Engineer: Which surface does the binder cover? The protein is bacterial PqqD, from pyrroloquinoline quinone biosynthesis, and the design is a 64-residue minibinder.

Target sequence: MLNKKLKLSPSVLKRFEPSVGYCFYNARNKACINTDYTSGTIVAALDGTLSVKEVLDILLENNKDVSSETLKEKLVNIFETLLKEEFLDEID

Starting binder: MEEFSDENLPPEFLENIKEWVKNYKKGTKNLPKGSILLSLGLSEKQSKKAAKAFLKAMAKKRKS

Predicted structure:
């Protein structure tokens, strides 16, 4: 997972709702996923330029009082879920 | 796919947005039926800091 580069699928529509977060819709399977502000900001901006490890490192550098293992587990779970539901594409 | 306004969104997406926003503002945080909530579990302060840092890193990478 950590070496993967991920991109938001072109089939995904997104909406930012101020004070709430993000909503995503996958036109391919009609699934909806809702996120908090930070998770949605990351997912909405994924274009294959950063690896999962680079994303994690940015989060850890800016949240040093959070367990690195806890944050890694949550980030990986988010990306695995989005890959499974085809919201993200893996860049080879 | 062409650009969409809110008026042209798929009905199921528009319903999800409306229901989730409504529930969030009520403070119930109930999810729309059949939807999923994904979160890093960060506090509001941590979230704003992380989001800013992430966007800065993306912008820097794109300029290199």
């Amino acid at each position: 997972m950590l070496n993967k580069k991920l991109k938001l699928s072109p089939s995904v529509l997104k909406r930012f709702e101020p004070s709430v977060g993000y909503c995503f819709y996958n036109a391919r399977n009609k699934a909806c996923i809702n996120t908090d502000y930070t998770s949605g900001t990351i997912v909405a901006a994924l274009d294959g330029t950063l690896s999962v490890k680079e994303v994690l490192d940015i989060l850890l550098e800016n949240n040093k009082d959070v367990s690195s293992e806890t944050l890694k587990e949550k980030l990986v779970n988010i990306f695995e879920t989005l890959l499974k539901e085809e919201f993200l594409d893996e860049i080879d | 796919m062409e650009e969409f306004s809110d008026e042209n969104l798929p009905p199921e997406f528009l319903e999800n947005i409306k229901e989730w926003v409504k529930n969030y503002k009520k403070g119930t945080k109930n999810l729309p039926k059949g939807s999923i909530l994904l979160s890093l579990g960060l506090s509001e302060k941590q979230s704003k800091k992380a989001a800013k840092a992430f966007l800065k890193a993306m912008a820097k990478k794109r300029k290199s």

Analyst: The binder's first helix lies across the target's strands, around Arg15, Cys23 and Tyr25. Its short strand pairs with target Asn34, and the following loop and second helix cover the target's helices. All structures and outcomes here come from computer prediction, with nothing measured.

Engineer: Is the variant with substitutions L40V and R62V predicted to be the better binder?

Analyst: No, it is predicted comparable, so the starting design remains the current lead. In the binder's loop, the shorter Val40 loses leucine's contacts with target Leu71, Lys74, Leu75 and Ile78. Val62 gives up the salt bridge to target Asp47. The contacts don't explain why this costs so little.

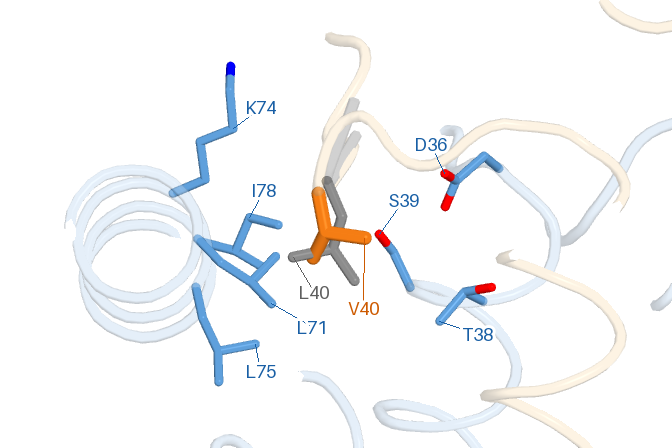
L40V near target Leu71, Leu75 and Ile78, with the old side chain gray, the new one orange and target residues blue. Here and below, any dashes link polar atoms that lie close in one sampled model; a bond that most other predictions lack is treated as absent in the text.

Engineer: In which direction do L9Y and S47D shift predicted affinity?

Analyst: Upward, and this becomes the current lead. Binder Leu9 only grazes target Arg15, whereas tyrosine rests against it and forms a hydrogen bond. In the second helix, binder Asp47 keeps serine's hydrogen bonds to target Thr38 and adds bonds to the backbone of Tyr37 and Thr38. A carboxylate suits the exposed amides at the start of a helix, which may outweigh repulsion from target Asp36.

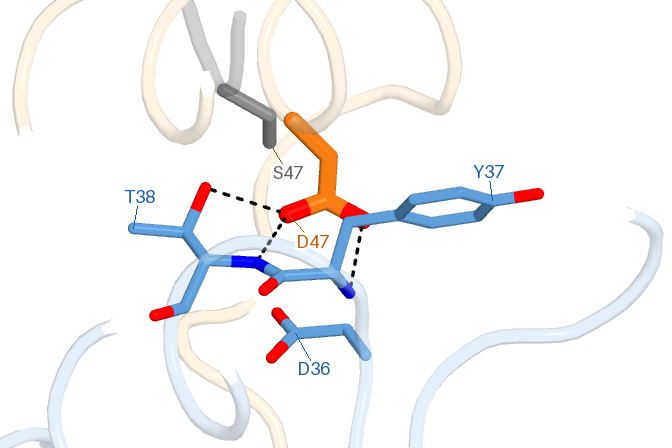
S47D beside target Asp36, Tyr37 and Thr38.

Engineer: What's the verdict on E2P with D47S?

Analyst: Unfavourable, with weaker predicted binding, so both are dropped. Binder position 2 has no lasting target contact either way. Returning to Ser47 removes the extra bonds to the backbone of target Tyr37 and Thr38. That supports aspartate here, although the proline could also contribute.

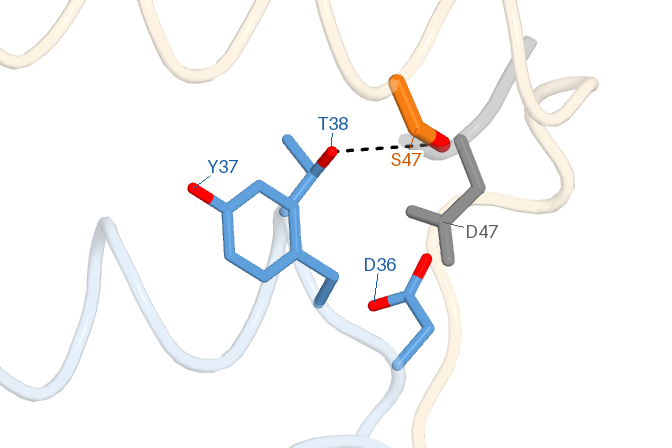
D47S beside target Asp36, Tyr37 and Thr38.

Engineer: Do W20Y, Y24V and L40F give the target a stronger partner than the current lead?

Analyst: No, an equivalent one in the prediction, and the lead stays. In the first helix, Tyr20 loses tryptophan's contact with target Gly21 but hydrogen-bonds to the Thr35 backbone. Val24 keeps target Val20 and loses Ser19. Phe40 retains leucine's contacts and adds target Ser39 and Ile42, so that site seems to have room for a ring.

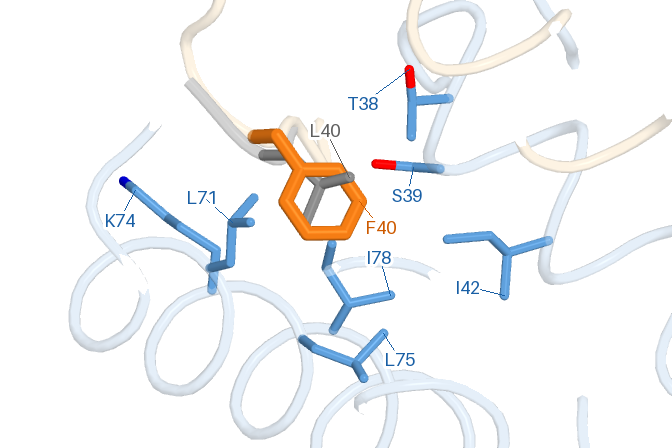
L40F among target Ile42, Leu71, Leu75 and Ile78.

Engineer: Should F54R and A57S go into affinity maturation?

Analyst: No; they are predicted to undermine binding severely. In the lead's second helix, Phe54 sits against target Ile42, Val55 and Ile58, while Ala57 skims Ile58 and Asn62. The variant cannot be placed reliably, so its contacts are unknown. A charge on that hydrophobic patch is the likely problem.

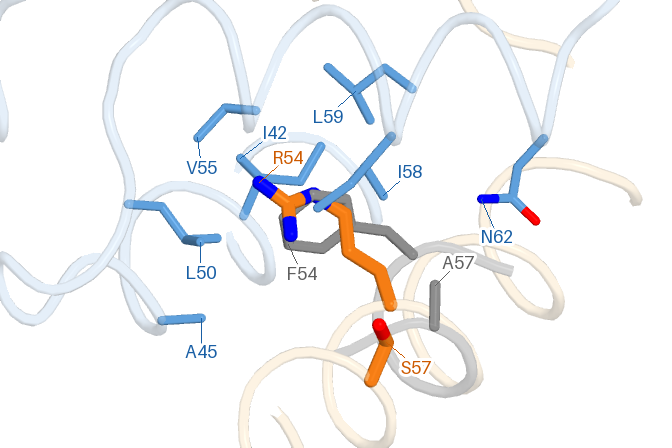
F54R and A57S with target Ile42, Val55, Ile58 and Asn62.

Engineer: Is the E12R, F13Q and I36K variant the better binder?

Analyst: No, it is predicted worse and is set aside. Arg12 loses glutamate's hydrogen bond to target Tyr25. Binder Phe13 spans target Leu13, Arg15, Cys23, Phe24 and Tyr25, but glutamine reaches only Tyr25. Lys36 trades contact with target Ile33 for a salt bridge to Glu85, apparently too little to offset the lost packing.

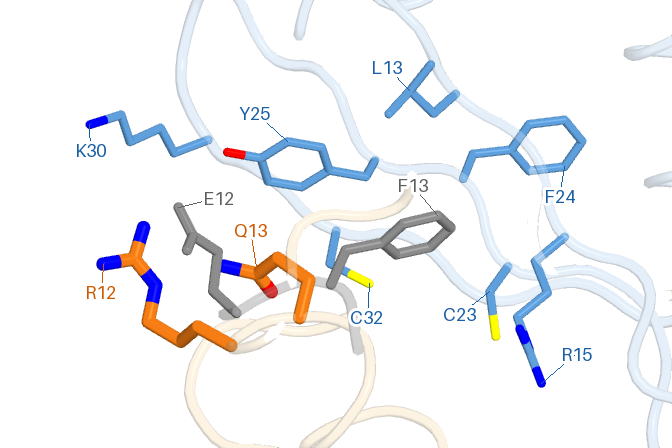
F13Q and E12R near target Arg15, Cys23, Phe24 and Tyr25.

Engineer: Which way do E3N and N8E move affinity?

Analyst: Upward, by the prediction, and both join the current lead. Neither original residue in the binder's N-terminal loop holds the target. Asn3 now lies against target Arg15 and hydrogen-bonds to the Phe16 backbone, while Glu8 just brushes Leu13. Binder Met1 also reaches target Tyr22, so a better anchored terminus may explain the gain.

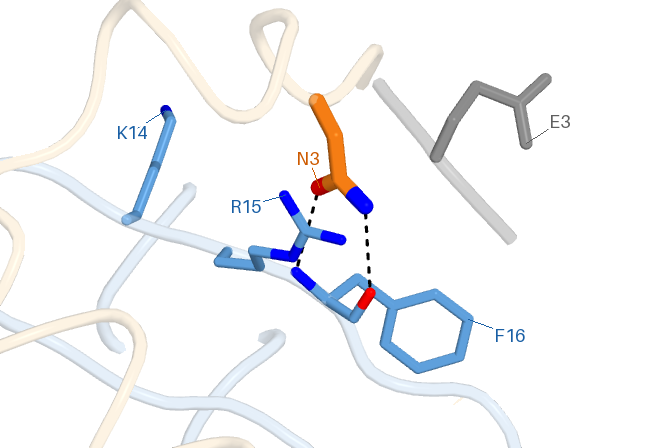
E3N by target Lys14, Arg15 and Phe16, with the old binder overlaid on the new pose.

Engineer: What's the verdict on E8K and L31F?

Analyst: Neutral; predicted binding is unchanged, as is the lead. Binder position 8 only brushes target Leu13 with either charge, and Phe31 loses leucine's faint contact with target Asn34. Both loop positions seem peripheral.

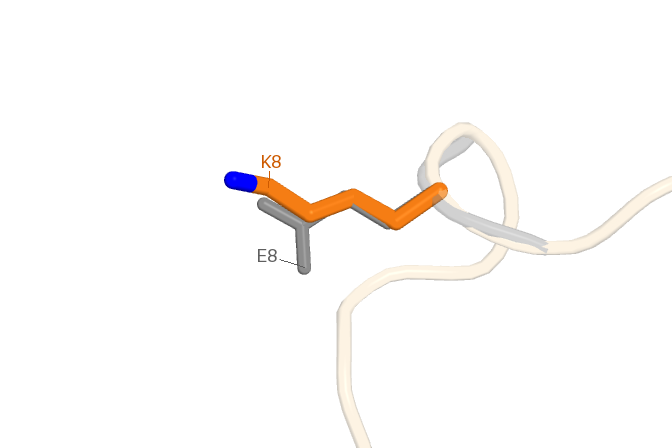
E8K, with no target residue close enough to be drawn.

Engineer: Do I17V, L38M and F54H make a stronger partner?

Analyst: No, a weaker one is predicted, so none is kept. Val17 still meets target Arg15, Glu17 and Cys23. In the binder's strand, Met38 retains leucine's backbone pairing and its contacts with target Ile33, Ile78, Thr81 and Leu82. His54 loses target Ile58, making this smaller, more polar ring the main suspect, though the step doesn't isolate it.

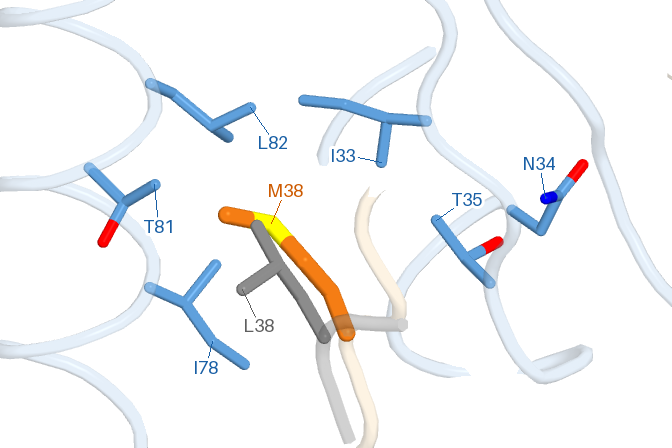
L38M among target Ile33, Ile78, Thr81 and Leu82.

Engineer: Should L40I, F54K and A57M go forward?

Analyst: No; predicted binding falls sharply. Of leucine's packing partners, Ile40 keeps only target Ile78. Lys54 leaves the hydrophobic patch for target Thr41, although Met57 reaches Leu50 and Ile58. Since Val40 sheds similar contacts without a predicted penalty, the charge at position 54 is the likelier cause.

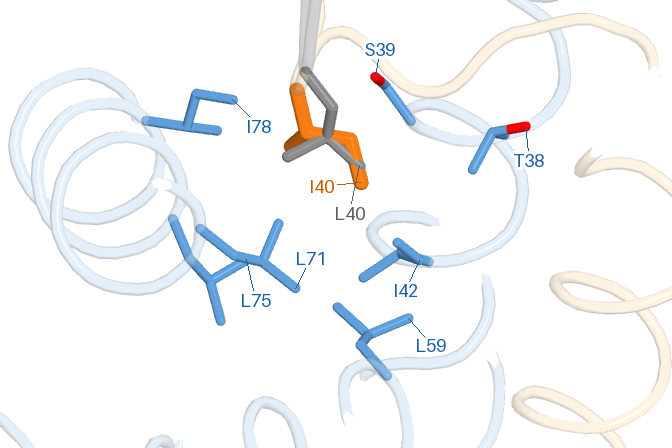
L40I near target Leu59, Leu71, Leu75 and Ile78.

Engineer: Does combining D6M, Y9W and R62W give the better binder?

Analyst: No, it is predicted worse, and the lead stands. Met6 touches target Arg15 but cannot keep aspartate's salt bridge. Trp9 preserves the packing yet loses tyrosine's hydrogen bond to the target's Lys14 backbone. Trp62 forfeits arginine's bonds to target Ala45 and Asp47. Binder Asn3 also lets go, suggesting that bulk substitutes poorly for the N-terminal polar contacts.

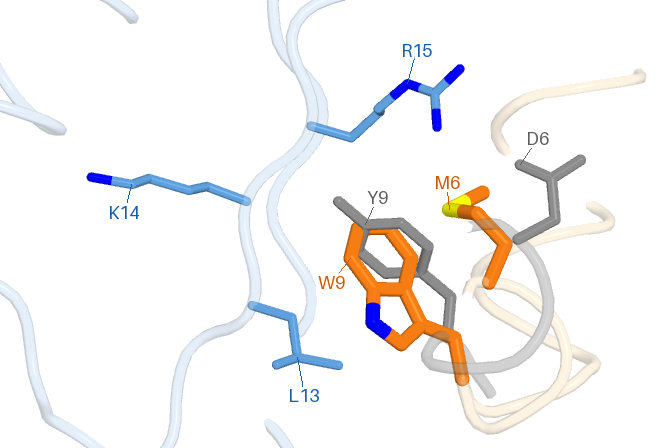
Y9W and D6M beside target Leu13, Lys14 and Arg15.

Engineer: Where do I17K, A51H and F54L take affinity?

Analyst: Steeply downward in the prediction, so they are discarded. Lys17 keeps isoleucine's contacts and forms a salt bridge with target Glu17, but sits near the like-charged Arg15. Ala51 fits closely against target Tyr37 and Thr38, and the larger histidine loses both. Leu54 retains phenylalanine's partners, so crowding at 51 or repulsion at 17 may matter as much as the missing ring.

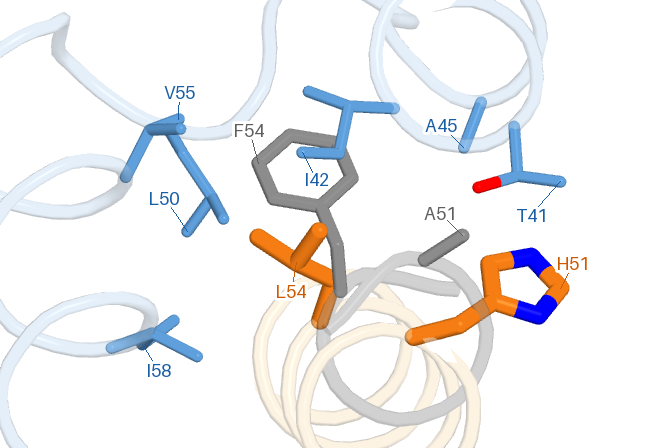
F54L and A51H near target Thr41, Ile42, Val55 and Ile58, with the old binder overlaid on the new pose.

Engineer: What's the verdict on N3K, Y9R and R62K?

Analyst: Unfavourable; predicted binding weakens and the lead is retained. Lys3 and Lys62 lose the steady target contacts of the residues they replace. Arg9 exchanges tyrosine's packing and hydrogen bond for a positive charge near target Arg15, and binder Asp6 loses its salt bridge there. Repulsion plausibly loosens the whole loop.

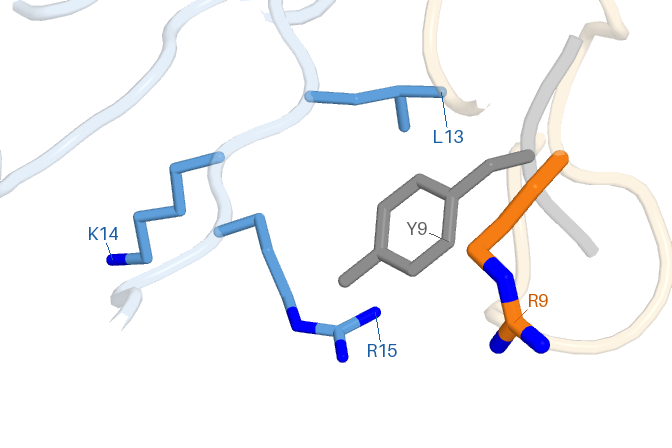
Y9R beside target Leu13, Lys14 and Arg15.

Engineer: Do L14Q, V21E and L37Y give the target a stronger partner?

Analyst: No, a weaker one is expected, and they are left out. Gln14 loses leucine's marginal contact with target Arg15. Glu21 swaps valine's contacts with target Glu17 and Val20 for a salt bridge to Arg15, while Tyr37, like leucine, meets target Asn34 and Thr35. Binder Met1 and Asn3 lose their contacts, so the new bridge may come at the terminus's expense.

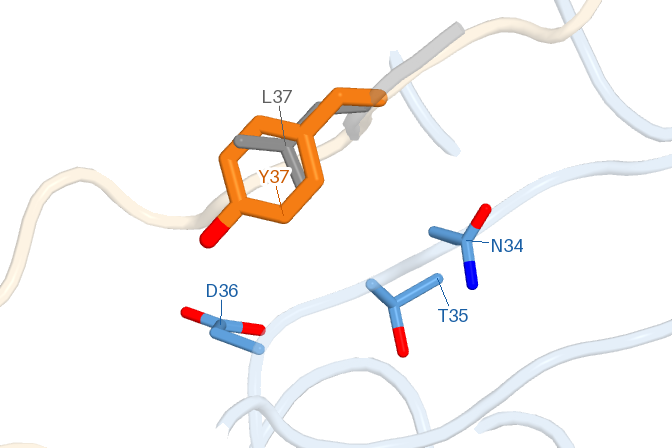
L37Y next to target Asn34, Thr35 and Asp36.

Engineer: Should N30K, L31A and L40M go into affinity maturation?

Analyst: Yes; they are predicted to boost binding and now form part of the current lead. Binder position 30 stays off the target, and 31 still only grazes Asn34. Met40 keeps a backbone hydrogen bond to target Asp36 and adds one to Ser39, while losing Leu59 and Ile78 in this model. Binder Trp20 also gains target Tyr22 and Thr35. The loop may settle better, but no single substitution can take the credit.

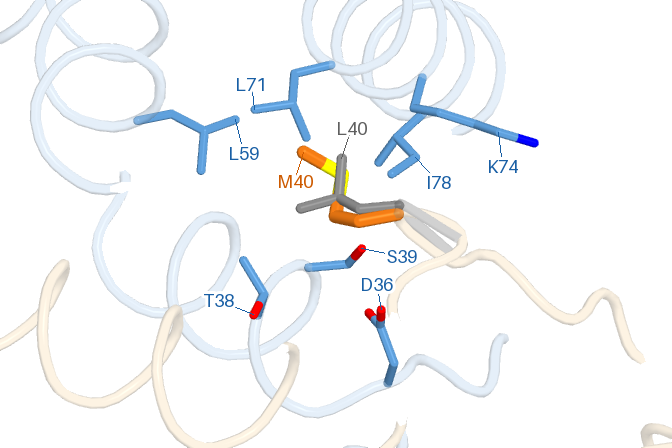
L40M near target Asp36, Ser39, Leu71 and Lys74.

Engineer: Is the W20Y and S35A variant the better binder?

Analyst: No, it is predicted comparable, so the lead holds. Tyr20 covers less than tryptophan, losing target Gly21 and Tyr22, but its hydrogen bond to the Thr35 backbone may compensate. Binder Ala35 stays against target Cys32 without serine's bond to Asn34.

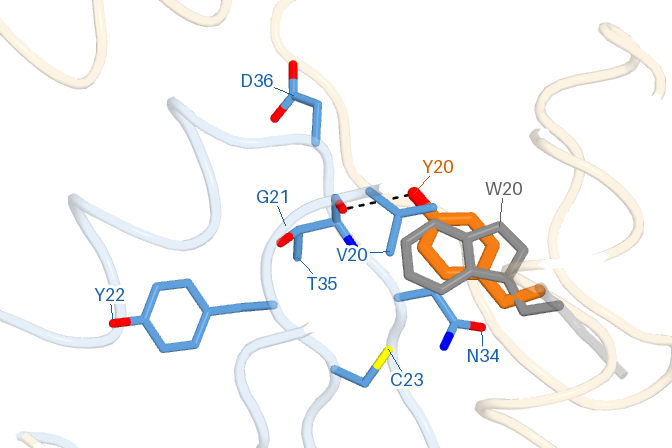
W20Y among target Val20, Cys23, Asn34 and Thr35.

Engineer: In which direction do W20Y, S39D and K48R shift affinity?

Analyst: Upward; predicted affinity rises, making this the current lead. Tyr20 makes the same trade as before. Binder Asp39 touches target Asp36 but loses serine's hydrogen bond, which is no obvious benefit. Arg48 keeps lysine's contact with target Tyr37 and reaches the Ser19 backbone with a hydrogen bond. As the earlier W20Y variants are neutral, that added reach is a plausible, unproven source of the gain.

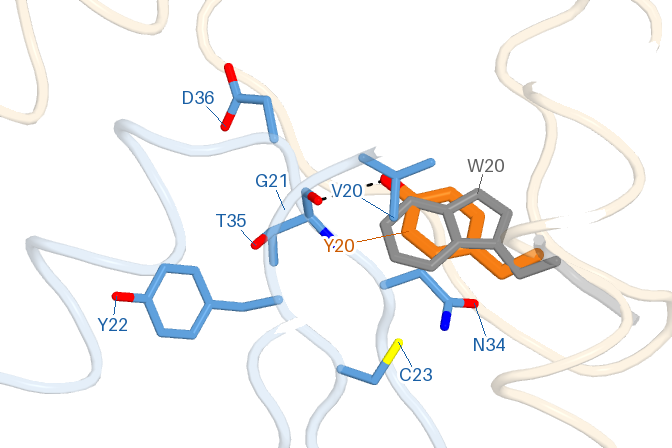
W20Y with target Val20, Cys23, Asn34 and Thr35.

Engineer: What's the verdict on P32A and Q46K?

Analyst: Neutral, with predicted binding unchanged, so neither is adopted. Binder Ala32 makes a backbone hydrogen bond to target Asn34, which proline only skims. Lys46 turns glutamine's light contacts into a salt bridge with target Asp65 and packing against Val66. However, binder Ser35 and Ile36 lose hydrogen bonds at the target's strand, perhaps cancelling the gains.

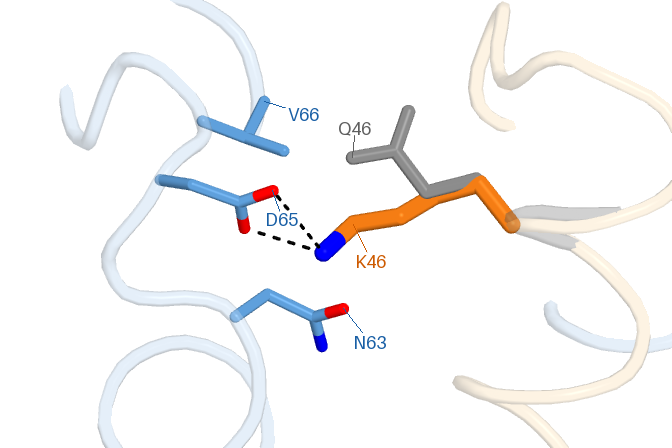
Q46K near target Asn63, Asp65 and Val66.

Engineer: Which design is best overall?

Analyst: The current lead, carrying E3N, N8E, L9Y, W20Y, N30K, L31A, S39D, L40M, S47D and K48R. It is predicted to bind far better than the start, with a confidently modelled interface.

Final binder: MENFSDEEYPPEFLENIKEYVKNYKKGTKKAPKGSILLDMGLSEKQDRKAAKAFLKAMAKKRKS

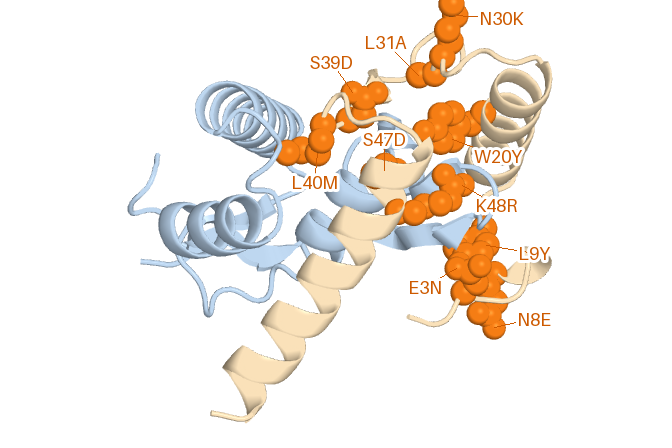
The final complex, with the target pale blue, the binder pale orange and side chains that differ from the start as orange spheres.

Engineer: What does this target want from a binder?

Analyst: The predictions favor hydrophobic anchors: binder Phe13 on the target's strands, Leu38 on the paired strand, and Phe54 against target Ile42, Val55 and Ile58. Around target Arg15, they favor the polar contacts of binder Asn3, Asp6 and Tyr9. Near target Tyr37 and Thr38, they favor binder Asp47 for backbone hydrogen bonds, a long Arg48 and a small Ala51. Binder position 20 accepts tryptophan or tyrosine, and 40 takes several hydrophobic side chains, with methionine in the best design.

With the caveat that these substitutions all come in groups, the predictions argue against charge at binder position 54, a polar residue at 13, bulk at 51, and positive charge near target Arg15.